The surface this nanobody covers is mostly helical, with a few adjoining loops, and mixes charged, polar and hydrophobic side chains. It belongs to a DUF4372 domain-containing protein from the PVC group of bacteria. None of these binders has been made or assayed; every structure and outcome is computed.

Target sequence: MTRTKIEVQPALVRRISGLDDLARILFPDNRDHRRVFIAIWVELKYADGQFVQSFSHLPTSHGFSERVLEIVRAKLKRMGVLKRVSHFSPCHGHTGGWTFSERLAGCLVTLATAVRTARVPSGRKTDEQKDRDSILYV

Starting nanobody: QVQLQESGGGLVQPGGSLRLSCAASGSTFSLYMMGWYRQVPGKERELVATIYRNGFAFFADSARGRFTISRGNAKNTVYLQMNNLKPEDTAVYYCWSLINRDSGEHTWGQGTQVTVSS

Backbone model:
Amino acid sequence: MTRTKIEVQPALVRRISGLDDLARILFPDNRDHRRVFIAIWVELKYADGQFVQSFSHLPTSHGFSERVLEIVRAKLKRMGVLKRVSHFSPCHGHTGGWTFSERLAGCLVTLATAVRTARVPSGRKTDEQKDRDSILYV
Amino acid sequence: QVQLQESGGGLVQPGGSLRLSCAASGSTFSLYMMGWYRQVPGKERELVATIYRNGFAFFADSARGRFTISRGNAKNTVYLQMNNLKPEDTAVYYCWSLINRDSGEHTWGQGTQVTVSS
């Protein structure tokens, strides 16, 4: 399975001004993957309820292969940008589909918090804080 | 049944401009996506540009900066303005539409020739 690389350089992150910049951070090595990412993002952003049943029209509408779509969709799910959900509606019943996931953003906040907390000296921490920090005192 | 009719192709000198038009018939609703592909003999069709009903446009790299795309939703028309044309832009240009996102229903026009030659 191909691993995903994210470019986390402070200068690049501070310069994010739009979706193209975000795509370069999330998919630094592959321009075709960035194009597919943008197509998926736009499709979801403007979908009713930010929910879509399928992205299967994107290869034809945006000129990329079904295989690249599958690869990028799987990477986005693994990264925590997309999630698969069951959606109920009176018209369609229970329907599987895709929506935005908060998991990547949540993981990055957790990491930032850990980085900040690890610099706090242990002398004023509770026993519970010291237990959590035992991994961080290296 | 949705049918697409292209117009505006022709012969043009390098550096020139052309405007392609495509009109859809057979639909009382605004089509989900409309756009343009092109094909050089012996190669696969390739995307030039597509435009959503809401006006958001997506371009192939070869078209970005030189071409613009627009649409009239009431009449289901799409226009491709091609500027600073190069010999490499010579191809048959096909109008394309995704009629319904959920069903995946789509259709192609018959194509219009664009030739860029001195």
């Amino acid at each position: 399975m191909t691993r995903t690389k994210i470019e986390v350089q402070p200068a690049l992150v501070r310069r994010i001004s739009g979706l193209d910049d975000l795509a370069r951070i999330l998919f630094p090595d592959n321009r075709d993957h960035r194009r597919v990412f943008i197509a998926i993002w736009v499709e979801l952003k403007y979908a009713d309820g930010q929910f879509v049943q399928s992205f299967s029209h994107l290869p034809t509408s945006h000129g990329f292969s079904e295989r690249v779509l599958e690869i990028v969709r799987a990477k986005l799910k693994r990264m925590g940008v997309l999630k698969r959900v069951s959606h109920f509606s009176p018209c369609h019943g229970h329907t599987g589909g895709w929506t935005f996931s908060e998991r990547l953003a949540g993981c990055l906040v957790t990491l930032a918090t850990a980085v900040r907390t690890a610099r706090v000296p242990s002398g004023r921490k509770t026993d519970e804080q010291k237990d959590r920090d035992s991994i961080l005192y290296v | 049944q949705v049918q697409l009719q292209e117009s505006g192709g022709g012969l043009v000198q390098p550096g020139g401009s052309l405007r392609l038009s495509c009109a859809a018939s057979g639909s009382t609703f605004s089509l989900y996506m409309m756009g343009w592909y092109r094909q050089v003999p012996g190669k696969e069709r390739e995307l030039v540009a597509t435009i959503y009903r809401n006006g958001f446009a997506f371009f192939a790299d070869s078209a970005r900066g030189r071409f613009t795309i627009s649409r009239g939703n009431a009449k289901n028309t799409v226009y491709l303005q091609m500027n600073n044309l190069k010999p490499e832009d010579t191809a048959v240009y096909y109008c394309w539409s995704l009629i319904n996102r959920d069903s995946g229903e789509h259709t192609w026009g018959q194509g219009t020739q664009v030739t860029v030659s001195s």

Residues are numbered sequentially along each chain, without an antibody numbering scheme. Substitutions are always in the binder, and each design is built on and compared with the current lead, initially the starting nanobody.

What does R101->L do? This CDR3 arginine forms a salt bridge with target E43 and rests against target H57.

Result: The substitution is predicted to be damaging, and the complex cannot be modelled reliably. Leucine has no charge to offer E43, which is the likely cost.

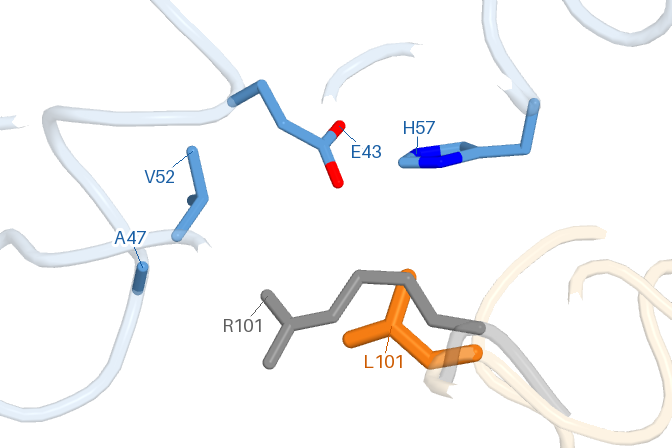
R101->L near target E43 and H57, with the old side chain gray, the new one orange and target residues blue. Here and below, any dashes link polar atoms that lie close in one sampled model; the discussion ignores those that don't recur across predictions.

How does L98->F fare? L98, also in CDR3, lies against target H57.

Result: It is predicted to be tolerated, with no real gain, so the lead stays. Phenylalanine keeps the H57 contact, suggesting room for either hydrophobic side chain. Elsewhere, target R35 gains a hydrogen bond to the binder's F59 backbone and a salt bridge with its D61.

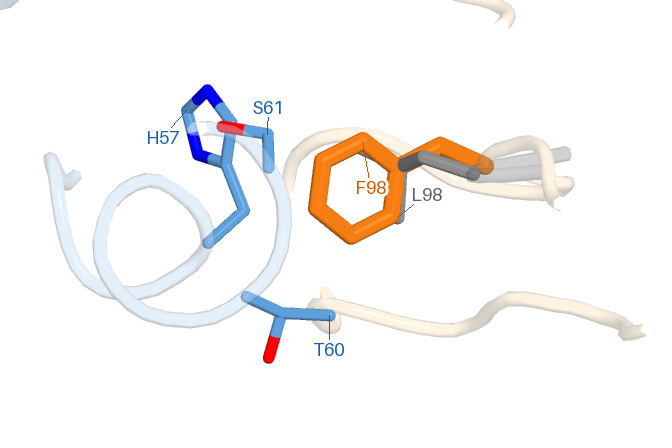
L98->F beside target H57, T60 and S61.

What about M33->H + F58->E + W96->S + L98->S? On the target, M33 of CDR1 touches S61 and H62; F58 of CDR2 meets R35, I38 and H62; W96 of CDR3 covers T60 and S61; and L98 touches H57.

Result: A much weaker binder is expected, with no dependable placement on the target. Four hydrophobic contacts turn polar at once, which probably strips away too much packing, though no single substitution can be blamed.

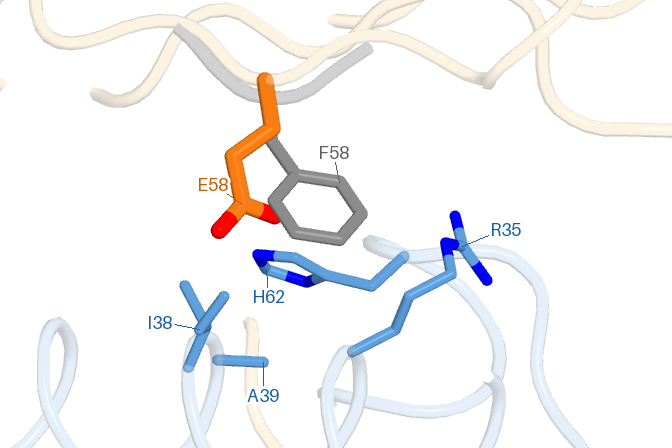
F58->E near target R35, I38 and H62, with the variant laid onto the earlier design's pose.

What happens with W96->Q alone? The tryptophan lies across target T60 and S61.

Result: The prediction is that it is damaging, and the binding geometry becomes uncertain. Glutamine presumably cannot replace the broad, flat surface of the indole ring.

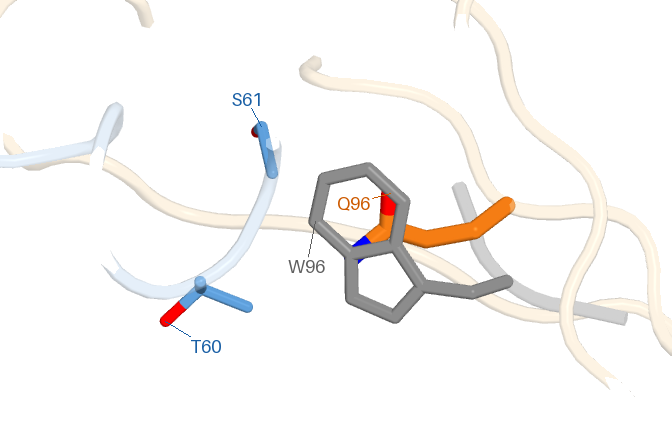
W96->Q beside target T60 and S61.

Where does N54->H + D102->N take us? N54 in CDR2 only grazes target Y46, and D102 in CDR3 has no consistent partner.

Result: This design is expected to be a stronger binder and becomes the current lead. H54 now rests on Y46, N102 still has no regular contact, and framework L47 reaches target G63. Ring against ring is a plausible explanation, but removing the negative charge may also matter.

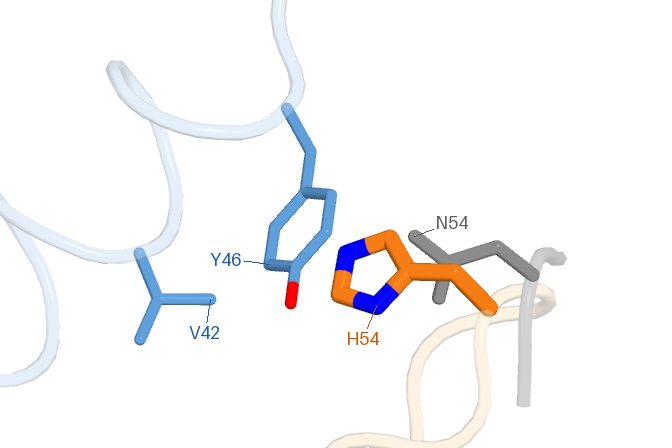
N54->H near target V42 and Y46.

What should we expect of F58->D? In the current lead, the phenylalanine lies against target R35 and H62.

Result: It is predicted to be severely damaging. D58 forms a salt bridge with R35 and touches target I38, but also sits near the like charge of target D20. Binder Y52 gains a hydrogen bond to H62, while T50 loses H62 and F56 loses I38. A new ion pair apparently cannot pay for the missing ring and nearby repulsion.

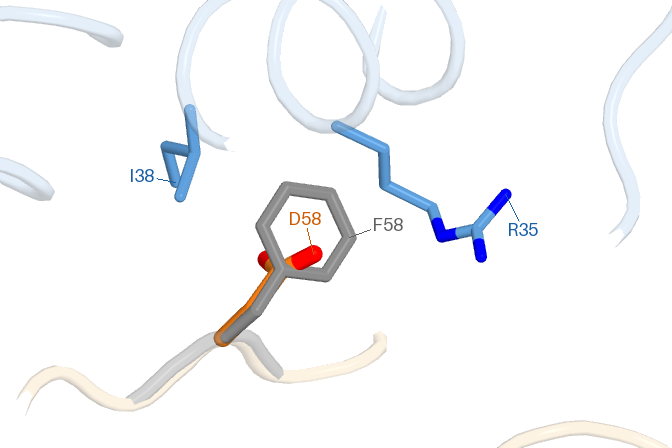
F58->D near target R35 and I38, with the old binder laid onto the new pose.

And Y52->T + R101->Y? Y52 in CDR2 touches target V42 and H62 and hydrogen-bonds to target E43, the salt-bridge partner of R101.

Result: The pair is expected to give a far weaker binder, and no trustworthy complex emerges. Losing two partners of E43, along with the packing of Y52, is a likely cause.

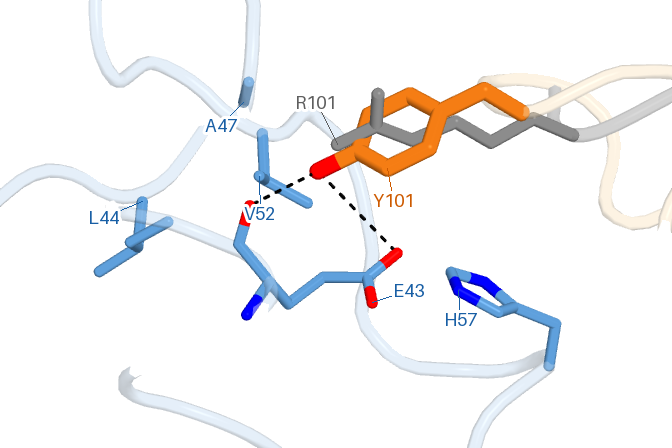
R101->Y near target E43, A47, V52 and H57.

How does Y32->K + F58->Y + L98->N + R101->W compare? Y32 in CDR1 touches and hydrogen-bonds to target E43, and R101 pairs with the same glutamate. F58 meets target R35 and H62, and L98 meets target H57.

Result: Together they are predicted to be damaging. K32 takes over the salt bridge, while W101 merely leans on E43. Y58 keeps both contacts and adds a hydrogen bond to the R35 backbone, but N98 lets go of H57 and binder M33 loses H62. Lost packing may outweigh the new polar bonds, though the individual effects cannot be separated.

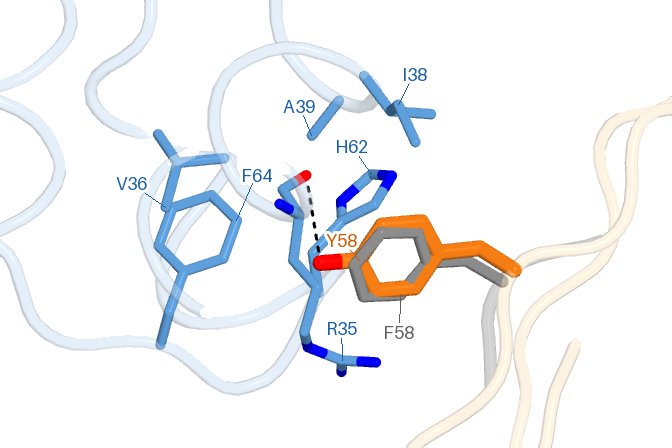
F58->Y among target R35, I38, A39 and H62.

What follows from H54->D + F58->P + F59->L + L98->T? H54 rests on target Y46, F58 on target R35 and H62, and L98 on target H57. The backbone of F59 in CDR2 hydrogen-bonds to R35.

Result: We expect a much weaker binder, whose position on the target is unresolved. Three rings disappear from CDR2, and proline may distort its backbone as well.

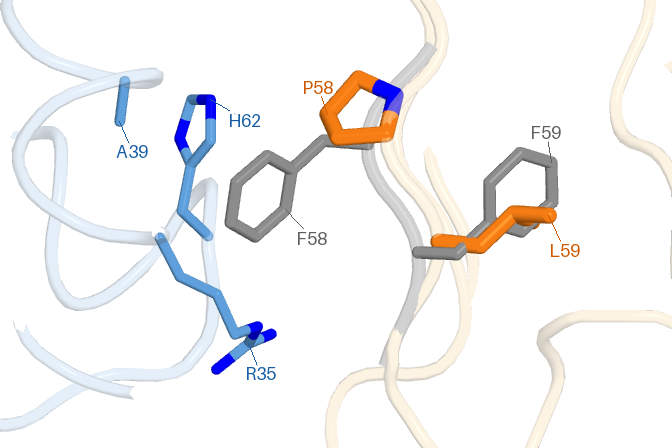
F58->P + F59->L near target R35, A39 and H62, with the variant laid onto the earlier design's pose.

What of M33->S + H54->N + A57->T + E105->D? M33 touches target S61 and H62, and H54 touches target Y46. Neither A57 in CDR2 nor E105 in CDR3 has a lasting contact.

Result: This set is predicted to be highly damaging and yields no credible binding arrangement. Giving up the ring against Y46 may contribute, but four simultaneous changes leave the cause open.

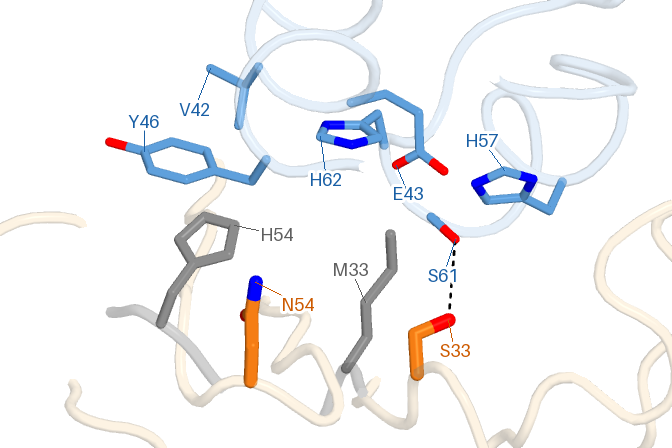
M33->S + H54->N near target Y46, S61 and H62.

What difference does F56->T make? This CDR2 ring covers target I38 and V42.

Result: Hardly any: it is predicted to be tolerated, and the lead is unchanged. T56 keeps V42. Binder F58 trades R35 for target A39 and V42, Y52 settles against E43, and M33 and T50 lose H62. Neighbors seem able to compensate for the smaller side chain.

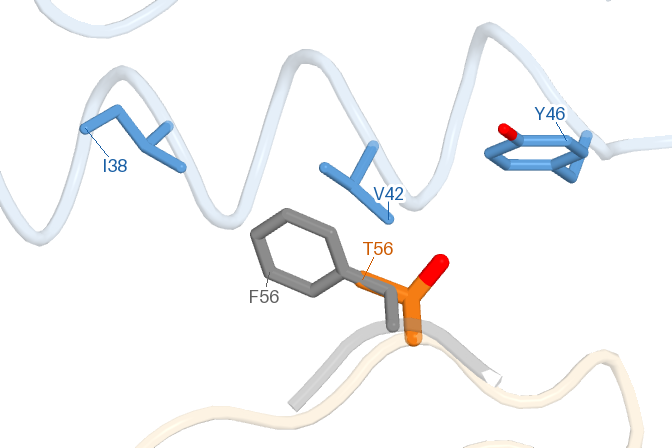
F56->T near target I38, V42 and Y46.

How about M33->P + T50->P + F56->I + F58->I? On the target, M33 touches S61 and H62, T50 of CDR2 touches H62, F56 covers I38 and V42, and F58 meets R35 and H62.

Result: A far weaker binder is expected, and it cannot be placed with confidence. Two prolines could disturb the strands supporting the binding face, and the ring at 58 is gone again.

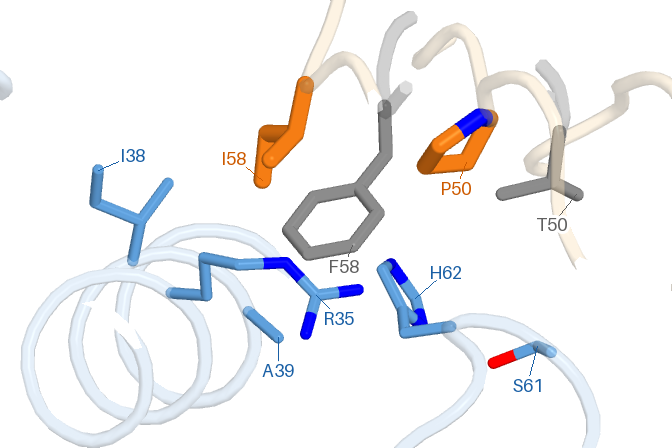
F58->I + T50->P near target R35, I38, S61 and H62.

What comes of S103->T? This CDR3 serine has no persistent contact with the target.

Result: The added methyl group is predicted to be advantageous, making this the current lead. T103 only brushes target S56, but the backbone of binder N102 now hydrogen-bonds to that serine. T50 exchanges its H62 contact for a hydrogen bond to the target's S61 backbone, Y52 settles against E43, and F56 loses I38. The benefit may be indirect, with the branched side chain steadying the loop.

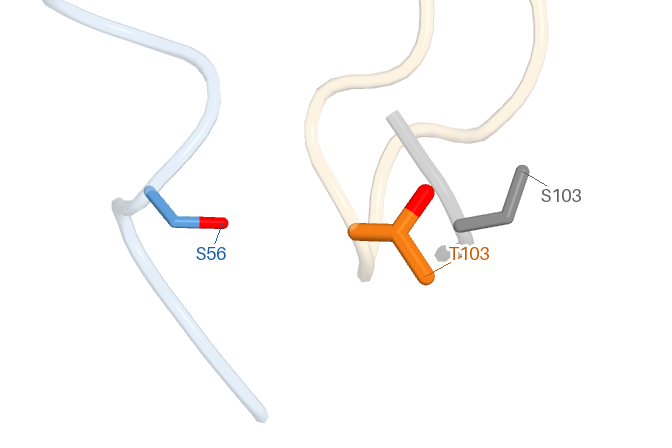
S103->T beside target S56.

What is the effect of S30->I + M33->A + A57->E + G104->A? S30 in CDR1 and A57 make no regular contact. M33 touches target S61 and H62, while G104 in CDR3 skims target S56, H57 and T60.

Result: A stronger binder is expected, and all four carry into the new lead. A104 fits against S56 and H57, whereas I30, A33 and E57 have no steady partners. Framework Y37 now presses on T60. Binder Y52 leaves V42 and E43, touching H57 and hydrogen-bonding to H62. Alanine may fill a gap at 104 and free space at 33, but neither effect is isolated.

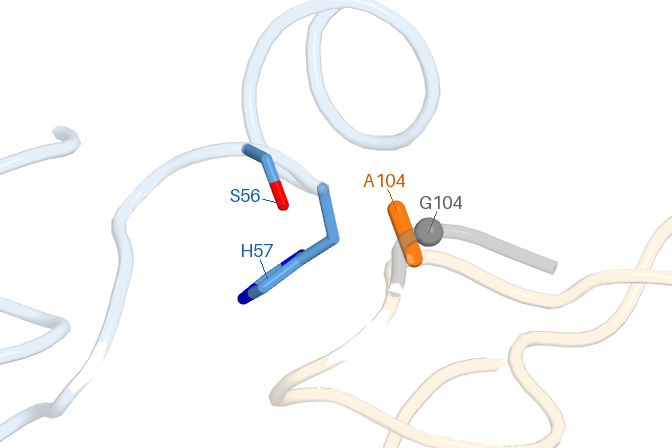
G104->A beside target S56 and H57.

What happens with N100->S? This CDR3 asparagine has no stable target contact.

Result: It is predicted to be very damaging, so the lead stands. S100 has no partner either. Binder Y37 loses its packing against T60, Y52 loses H57 and N102 loses target Q53, although Y52 gains a hydrogen bond to S61 and R101 reaches target A47. Direct contacts do not explain the drop; asparagine may support the loop's shape.

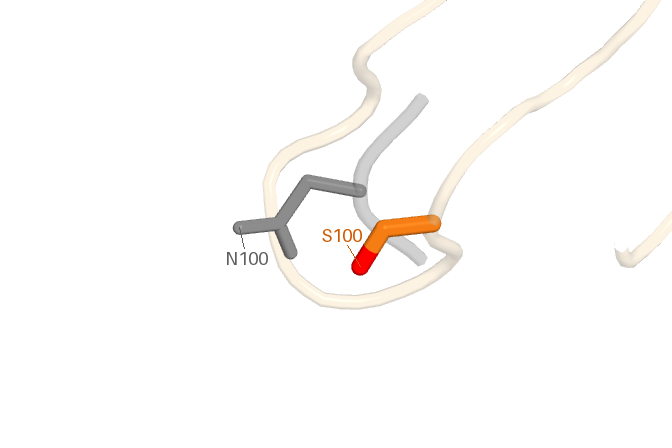
N100->S, with no target residue close enough to be drawn.

The best design overall carries S30->I + M33->A + N54->H + A57->E + D102->N + S103->T + G104->A. It is expected to be a much stronger binder than the starting nanobody, though its modelled interface is only moderately certain.

Final nanobody: QVQLQESGGGLVQPGGSLRLSCAASGSTFILYAMGWYRQVPGKERELVATIYRHGFEFFADSARGRFTISRGNAKNTVYLQMNNLKPEDTAVYYCWSLINRNTAEHTWGQGTQVTVSS

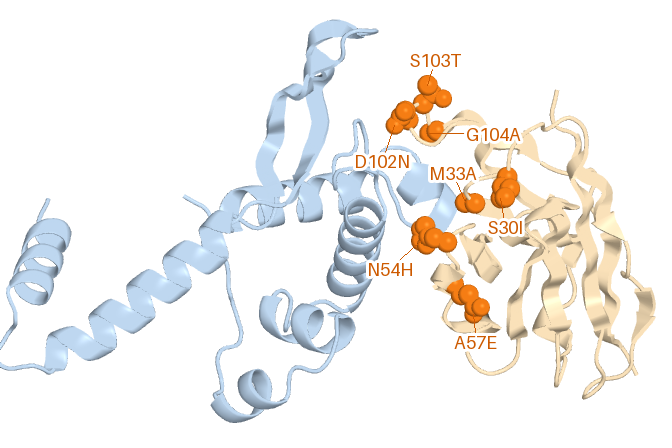
The whole final complex, target pale blue and binder pale orange, with side chains that differ from the start as orange spheres.

What, then, does this target want? The predictions favor an aromatic ring at binder position 58 against target R35 and H62, tryptophan at 96 over target T60 and S61, and arginine at 101 paired with target E43, supported by binder Y32. They keep binder Y52 against target H57 and H62, with leucine or phenylalanine at 98 beside H57. Position 56 accepts phenylalanine or threonine.

They also favor threonine at binder position 103 and, with less certain individual credit, histidine at 54 against target Y46 and alanine at 104 against target S56 and H57. They argue against an acid at 58, losing the charge at 101, turning several hydrophobic contacts polar together and, tentatively, prolines in the binding face. They favor keeping binder N100 too, even though it has no steady contact with the target.